Interviewer: The target is a GST C-terminal domain-containing protein from Paracoccaceae: MDARINFVLTELEAPLWMAARHSFVLPEDRRHPEIKPWLKDDFRDAGQRFTRLLDGAQFLAGDTFTIADIVAGHTIGWSIVAKFDPSDELKAYLRNLSDRPAWQRARAD

The starting 64-residue minibinder is: MSEEERRFLRRYARRKADPFERAIRRYERALRSGPPPPKPIRKIIDYLRKLERMFKALIRLLKD

Here is the predicted structure of the unmutated complex.
């Protein structure tokens, strides 16, 4: 598995998924919604590492759009809907992906 | 990259969408069965539907 995809799924997505589990997915008697602030801190920290990994490039592989960008863009979009307040750098990265025709077609359904 | 990675990620997307769909159905049943719901339940359903649509879009991107 591509190391960039692994980073996104294990570091950036995992806080979002755990927050969803404890908010909506787990049975109510198994939920610990009080962990959500910690999950937001984890997401923020992972976002800073993601920004360093990106290093000002347009895509995670540099100037080439790959599947890693699809997963990352999806995850950052999820963070916006979940109100995790992603950084301006993450939002700018997603905005550049959102301008692509394939991205627009997938969302237009 | 590989077609194997695409298949893995499509399966991942379906596995995340299914719990959200089940949660939506639970909240929708609660709306039908009880007194007029508090405002947060309808907002929760709307939020979960956004997430479900996002995972469907992810699957479409991974097919192409």
């Amino acid at each position: 598995m591509d190391a960039r995809i692994n980073f996104v799924l294990t570091e950036l997505e995992a806080p979002l998924w755990m927050a969803a589990r404890h908010s909506f997915v787990l049975p109510e008697d198994r939920r610990h919604p009080e962990i959500k602030p910690w999950l937001k801190d984890d997401f923020r920290d992972a976002g800073q590492r993601f920004t360093r990994l990106l290093d000002g490039a347009q895509f995670l592989a540099g100037d080439t759009f790959t599947i890693a960008d699809i997963v990352a863009g999806h995850t950052i979009g999820w963070s916006i809907v979940a109100k995790f307040d992603p950084s301006d750098e993450l939002k700018a990265y997603l905005r550049n992906l959102s301008d692509r025709p394939a991205w627009q077609r997938a969302r237009a359904d | 990259m590989s077609e194997e990675e695409r298949r893995f990620l499509r399966r991942y997307a379906r596995r995340k969408a299914d719990p959200f769909e089940r949660a939506i159905r639970r909240y929708e049943r609660a709306l039908r069965s009880g007194p007029p719901p508090p405002k947060p339940i309808r907002k929760i359903i709307d939020y979960l539907r956004k997430l479900e649509r996002m995972f469907k879009a992810l699957i479409r991107l991974l097919k192409d």

Where do they meet?

Designer: The binder's two helices lie across a largely helical target surface that includes Glu13, Trp17, Phe24, His74, Trp78 and Ala106. All structures and binding outcomes here are computed, not measured.

Interviewer: What do I44H and R60E do in the binder's second helix?

Designer: They make it far less likely to bind, by the model. His44 still touches the target's Phe24, but Glu60 loses arginine's salt bridge to the target's Asp109 and hydrogen bond to the Ala106 backbone. Putting one acid near another may contribute.

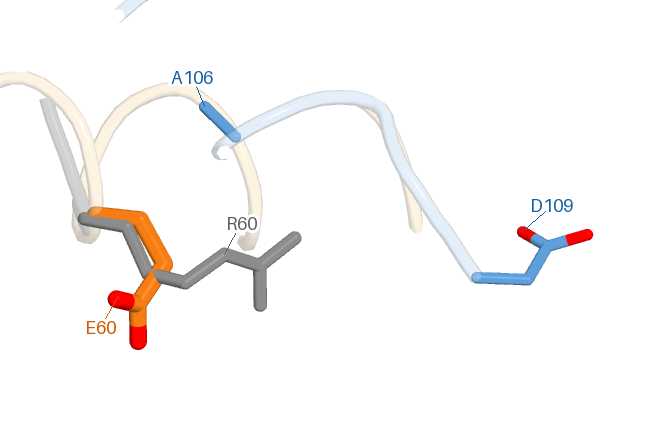
R60E by Ala106 and Asp109, with the old side chain gray, the new one orange and target residues blue. These views use one predicted model apiece and draw its polar contacts as dashes; the text goes by what most predictions agree on, which may be fewer bonds.

Interviewer: And R60A with L61K, near that helix's end?

Designer: Predicted binding again becomes far less likely. Ala60 cannot make arginine's polar links, while Lys61 loses leucine's contact with the target's Ile70 and brings charge to a greasy patch. Either could hurt.

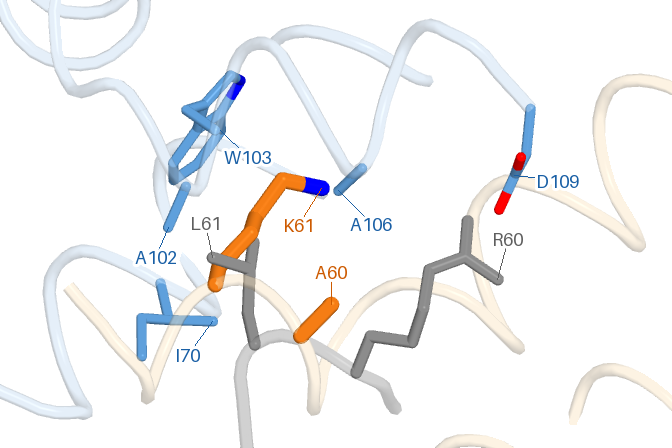
L61K and R60A with the target's Ile70, Trp103, Ala106 and Asp109.

Interviewer: What about E5D in the first helix, with I44A and F55H in the second?

Designer: This design is less likely to bind, by the model. Asp5 trades a hydrogen bond to the target's Asp2 backbone for contact with Ile67, and His55 adds one to the target's His74. Ala44 still reaches the target's Phe24, though with less nonpolar bulk, a possible cost.

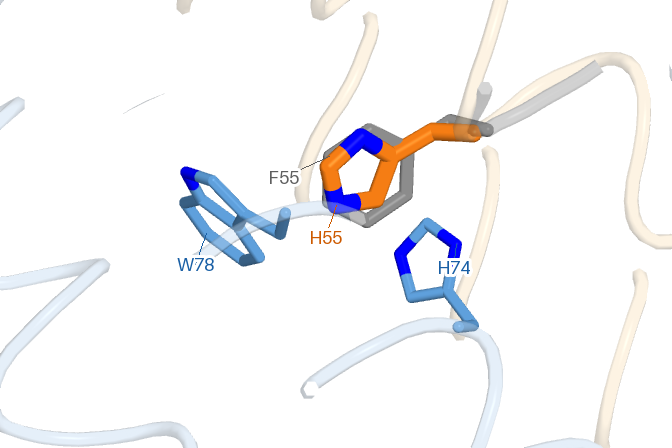
F55H beside the target's His74 and Trp78.

Interviewer: How do M54Q, R60N and L61Y fare in the second helix?

Designer: The model rates binding less likely, so the start remains the running best. Gln54 exchanges methionine's packing against the target's Gly77, Trp78 and Val81 for a hydrogen bond to the Gly77 backbone. Asn60 keeps the bond to the target's Ala106 but loses the salt bridge. Tyr61 reaches further, to the target's Phe65 and Ala102, apparently without compensating.

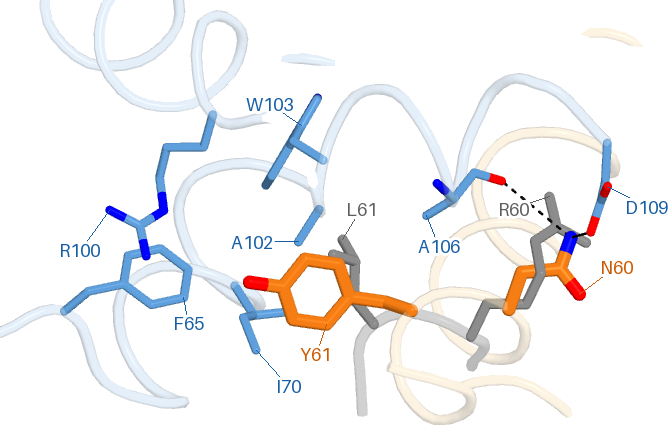
L61Y and R60N with the target's Phe65, Ile70, Trp103, Ala106 and Asp109.

Interviewer: Suppose E5D comes with A57V, in the second helix?

Designer: That pair is more likely to bind, by the model, and becomes the running best. Where alanine only grazes the target's Ala106 and Arg107, Val57 rests against both, plausibly filling a gap. Asp5 keeps the bond to the target's Asp2 and adds contact with its Met1 and Ile5.

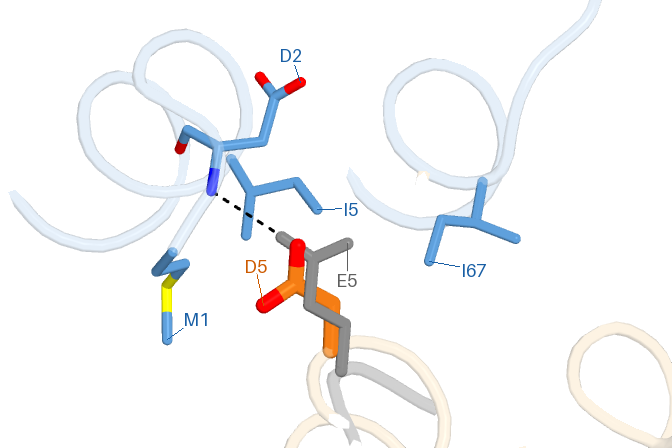
E5D among the target's Met1, Asp2, Ile5 and Ile67.

Interviewer: What happens with L9Y and F20R in the first helix?

Designer: Binding becomes far less likely, and the model finds no reliable placement for the binder. Beforehand, its Leu9 nestles against the target's Ile5, Ile67 and Val71, and Phe20 against the target's Trp17, Ala20, Val25 and Trp78. Extra bulk at the first patch or charge at the second could be responsible.

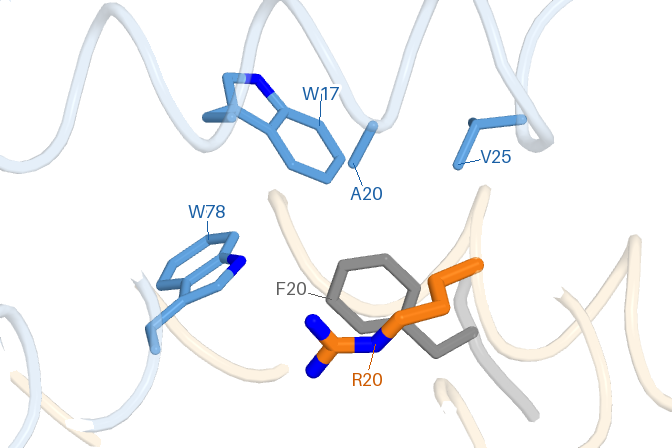
F20R laid onto the earlier design's pose, by the target's Trp17, Ala20, Val25 and Trp78.

Interviewer: And Y12R and P19E in that helix, together with F55H?

Designer: These raise the predicted likelihood of binding, and all three join the running best. Arg12 turns tyrosine's hydrogen bond with the target's Glu13 into a salt bridge. Glu19 keeps proline's contact with the target's Trp17, though not Val25. His55 retains phenylalanine's packing on the target's His74 and Trp78 and hydrogen-bonds to His74. The credit cannot be divided.

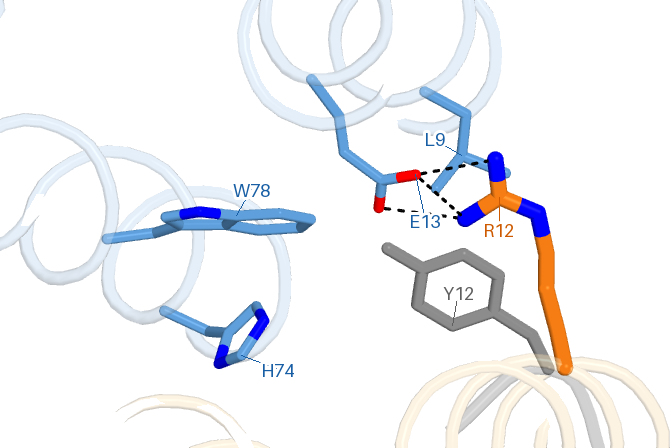
Y12R with the target's Leu9, Glu13, His74 and Trp78.

Interviewer: What of M1S at the binder's tip and Y47F in the second helix?

Designer: By the model, this design is more likely to bind, so both carry forward. Ser1 gives up methionine's contacts with the target's Asp2, Ile5 and Ile67. Phe47 meets the target's Phe24, Val81 and Ala82 just as tyrosine does. Shedding a hydroxyl may suit that nonpolar patch, but the contacts don't explain the gain.

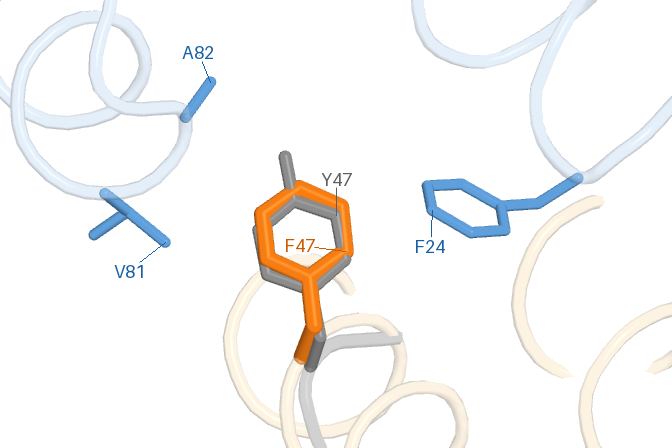
Y47F against the target's Phe24, Val81 and Ala82.

Interviewer: How about D5V in the first helix, with L48Y and L58W in the second?

Designer: The result is far less likely to bind, by the model. Position 5 hardly touches the target either way. Tyr48 extends from the target's Phe24 to its Ala20, and Trp58 from the target's His74 to Ile70 and Val71. Meanwhile, the binder's Phe20 loses the target's Trp78, so the larger rings may disturb the fit.

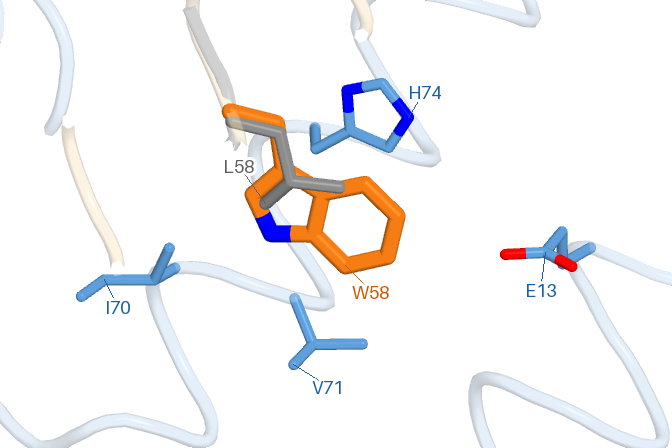
L58W with the target's Glu13, Ile70, Val71 and His74.

Interviewer: And R7Q with F20I, in the first helix?

Designer: Predicted binding is about as likely as with the running best, which stays. Position 7 has no lasting target contact. Ile20 keeps the target's Trp17 but loses Val25 and Trp78, suggesting that a smaller nonpolar group can suffice.

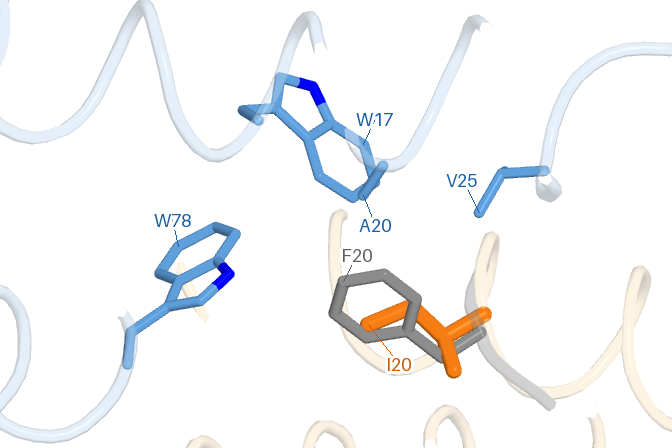
F20I near the target's Trp17, Ala20, Val25 and Trp78.

Interviewer: What comes of Y27H in the first helix and K43G in the second?

Designer: The modelled chance of binding hardly moves, and neither is kept. His27 swaps tyrosine's packing on the target's Phe24 for a hydrogen bond to its backbone, while the binder's Arg26 loses one there, perhaps an even trade. Position 43 stays clear of the target.

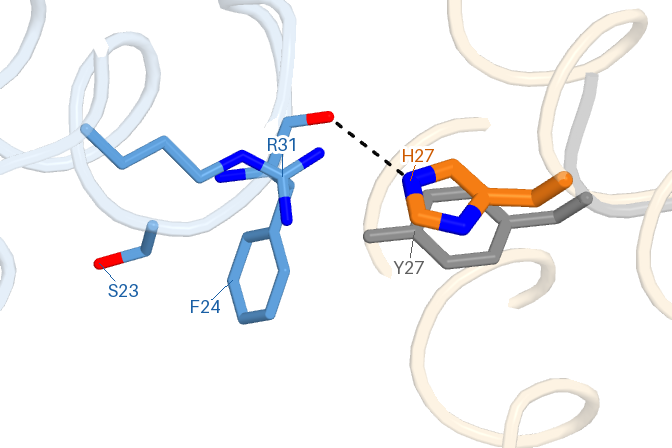
Y27H by the target's Ser23, Phe24 and Arg31.

Interviewer: And Y27H with K16I, also in the first helix?

Designer: Binding is about equally likely, by the model. His27 makes the same swap. Ile16 keeps the target's Trp17 but loses Trp78 and lysine's salt bridge to Glu13, a bridge that seems dispensable here.

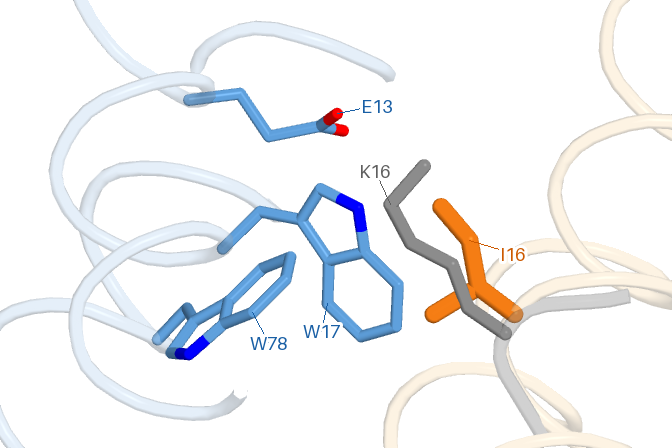
K16I with the target's Glu13, Trp17 and Trp78.

Interviewer: What about R22K and D46R, one in each helix?

Designer: The model finds binding no more or less likely. Neither position holds a target contact before or after, which may be why even reversing a charge is tolerated.

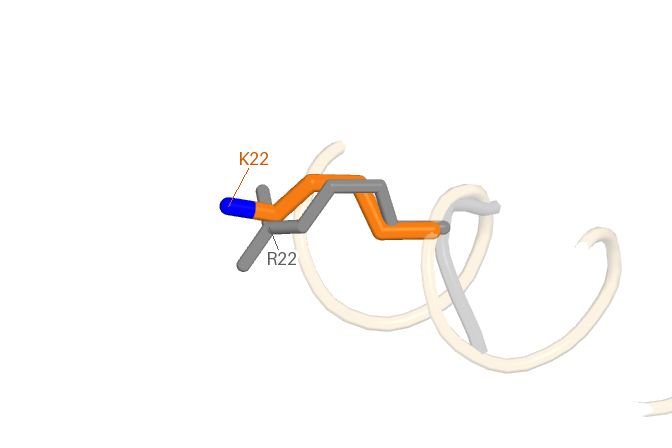
R22K, with no target residue close enough to draw.

Interviewer: And Y27F with V57I, again one per helix?

Designer: The predicted likelihood of binding stays level. Phe27 keeps tyrosine's packing on the target's Phe24, and Ile57 keeps valine's on the target's Ala106 and Arg107. These conservative replacements appear to do the same jobs.

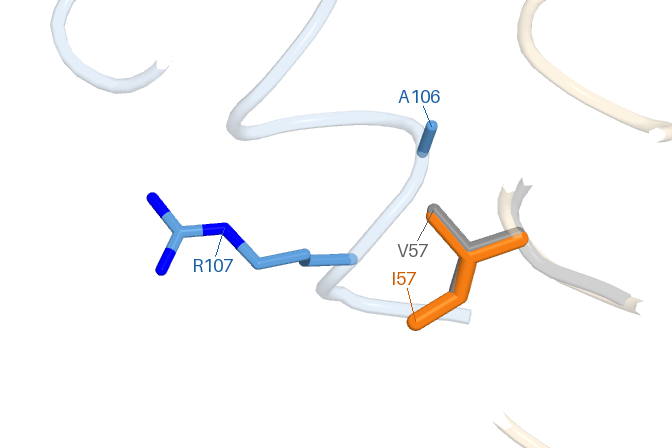
V57I against the target's Ala106 and Arg107.

Interviewer: How does K16I fare with P36K, in the connecting loop?

Designer: It is about as likely to bind, by the model. Ile16 again retains only the target's Trp17, and position 36 never settles on the target. The binder's Arg12 may satisfy the target's Glu13 well enough alone.

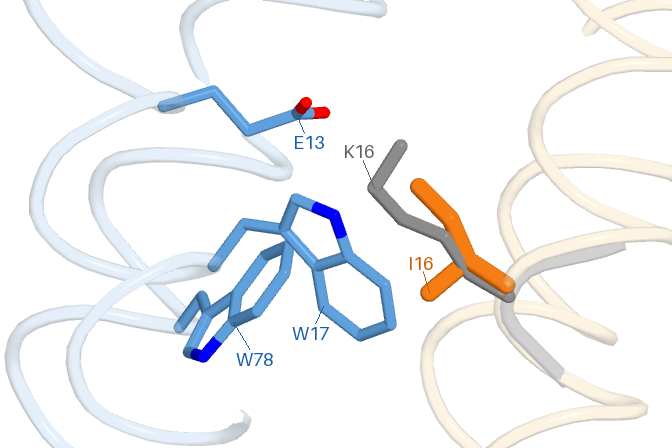
K16I beside the target's Glu13, Trp17 and Trp78.

Interviewer: And R7Q with P38K, also in that loop?

Designer: The modelled odds of binding are essentially unchanged. Neither position engages the target steadily, before or after.

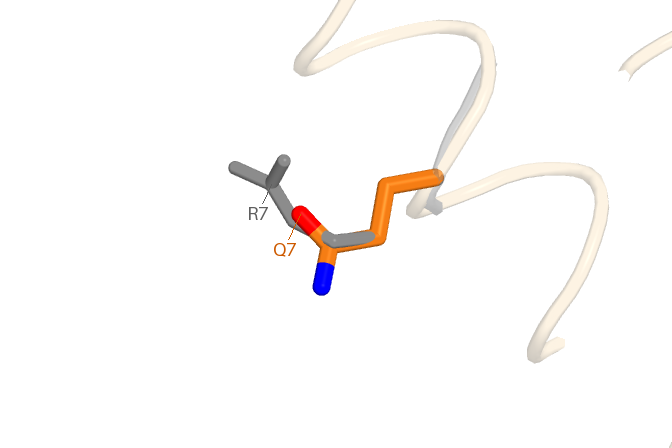
R7Q, with no target residue near enough to show.

Interviewer: Which design is best overall?

Designer: The one carrying M1S, E5D, Y12R, P19E, Y47F, F55H and A57V. It is far more likely to bind than the start, by the model, and its interface is confidently predicted.

Its sequence is: SSEEDRRFLRRRARRKADEFERAIRRYERALRSGPPPPKPIRKIIDFLRKLERMHKVLIRLLKD

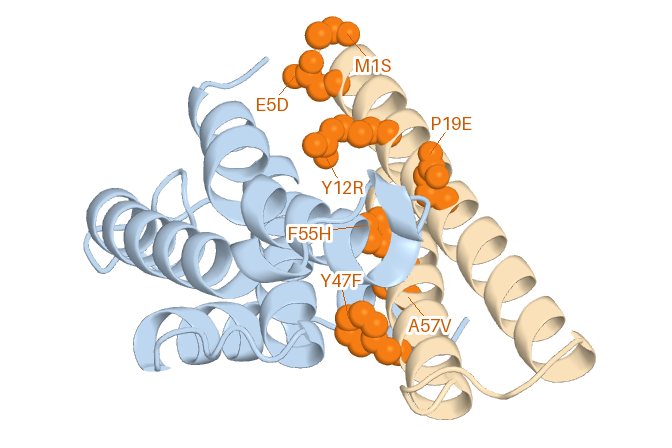
The final complex, with the target pale blue, the binder pale orange and changed side chains as orange spheres.

Interviewer: So what does this target want from a binder?

Designer: The predictions favor nonpolar side chains that fit without crowding. Binder positions 9, 58, 61 and 62 cover the target's surface around Ile70, Val71 and His74. Binder positions 44, 47, 48, 51 and 54 cover its Phe24, Trp78 and Val81. Phenylalanine or isoleucine serves at binder position 20, and valine or isoleucine at 57.

Among polar residues, they favor Arg12 facing the target's Glu13, His55 at its His74, and Arg60 at its Ala106 and Asp109, though the final model shows no salt bridge there. Binder positions 16 and 27 tolerate some variation, and changes away from the interface offer little.

They argue against replacing the binder's Arg60, putting charge at 20 or 61, or enlarging the leucines into aromatics, though each warning rests on replacements made in combination.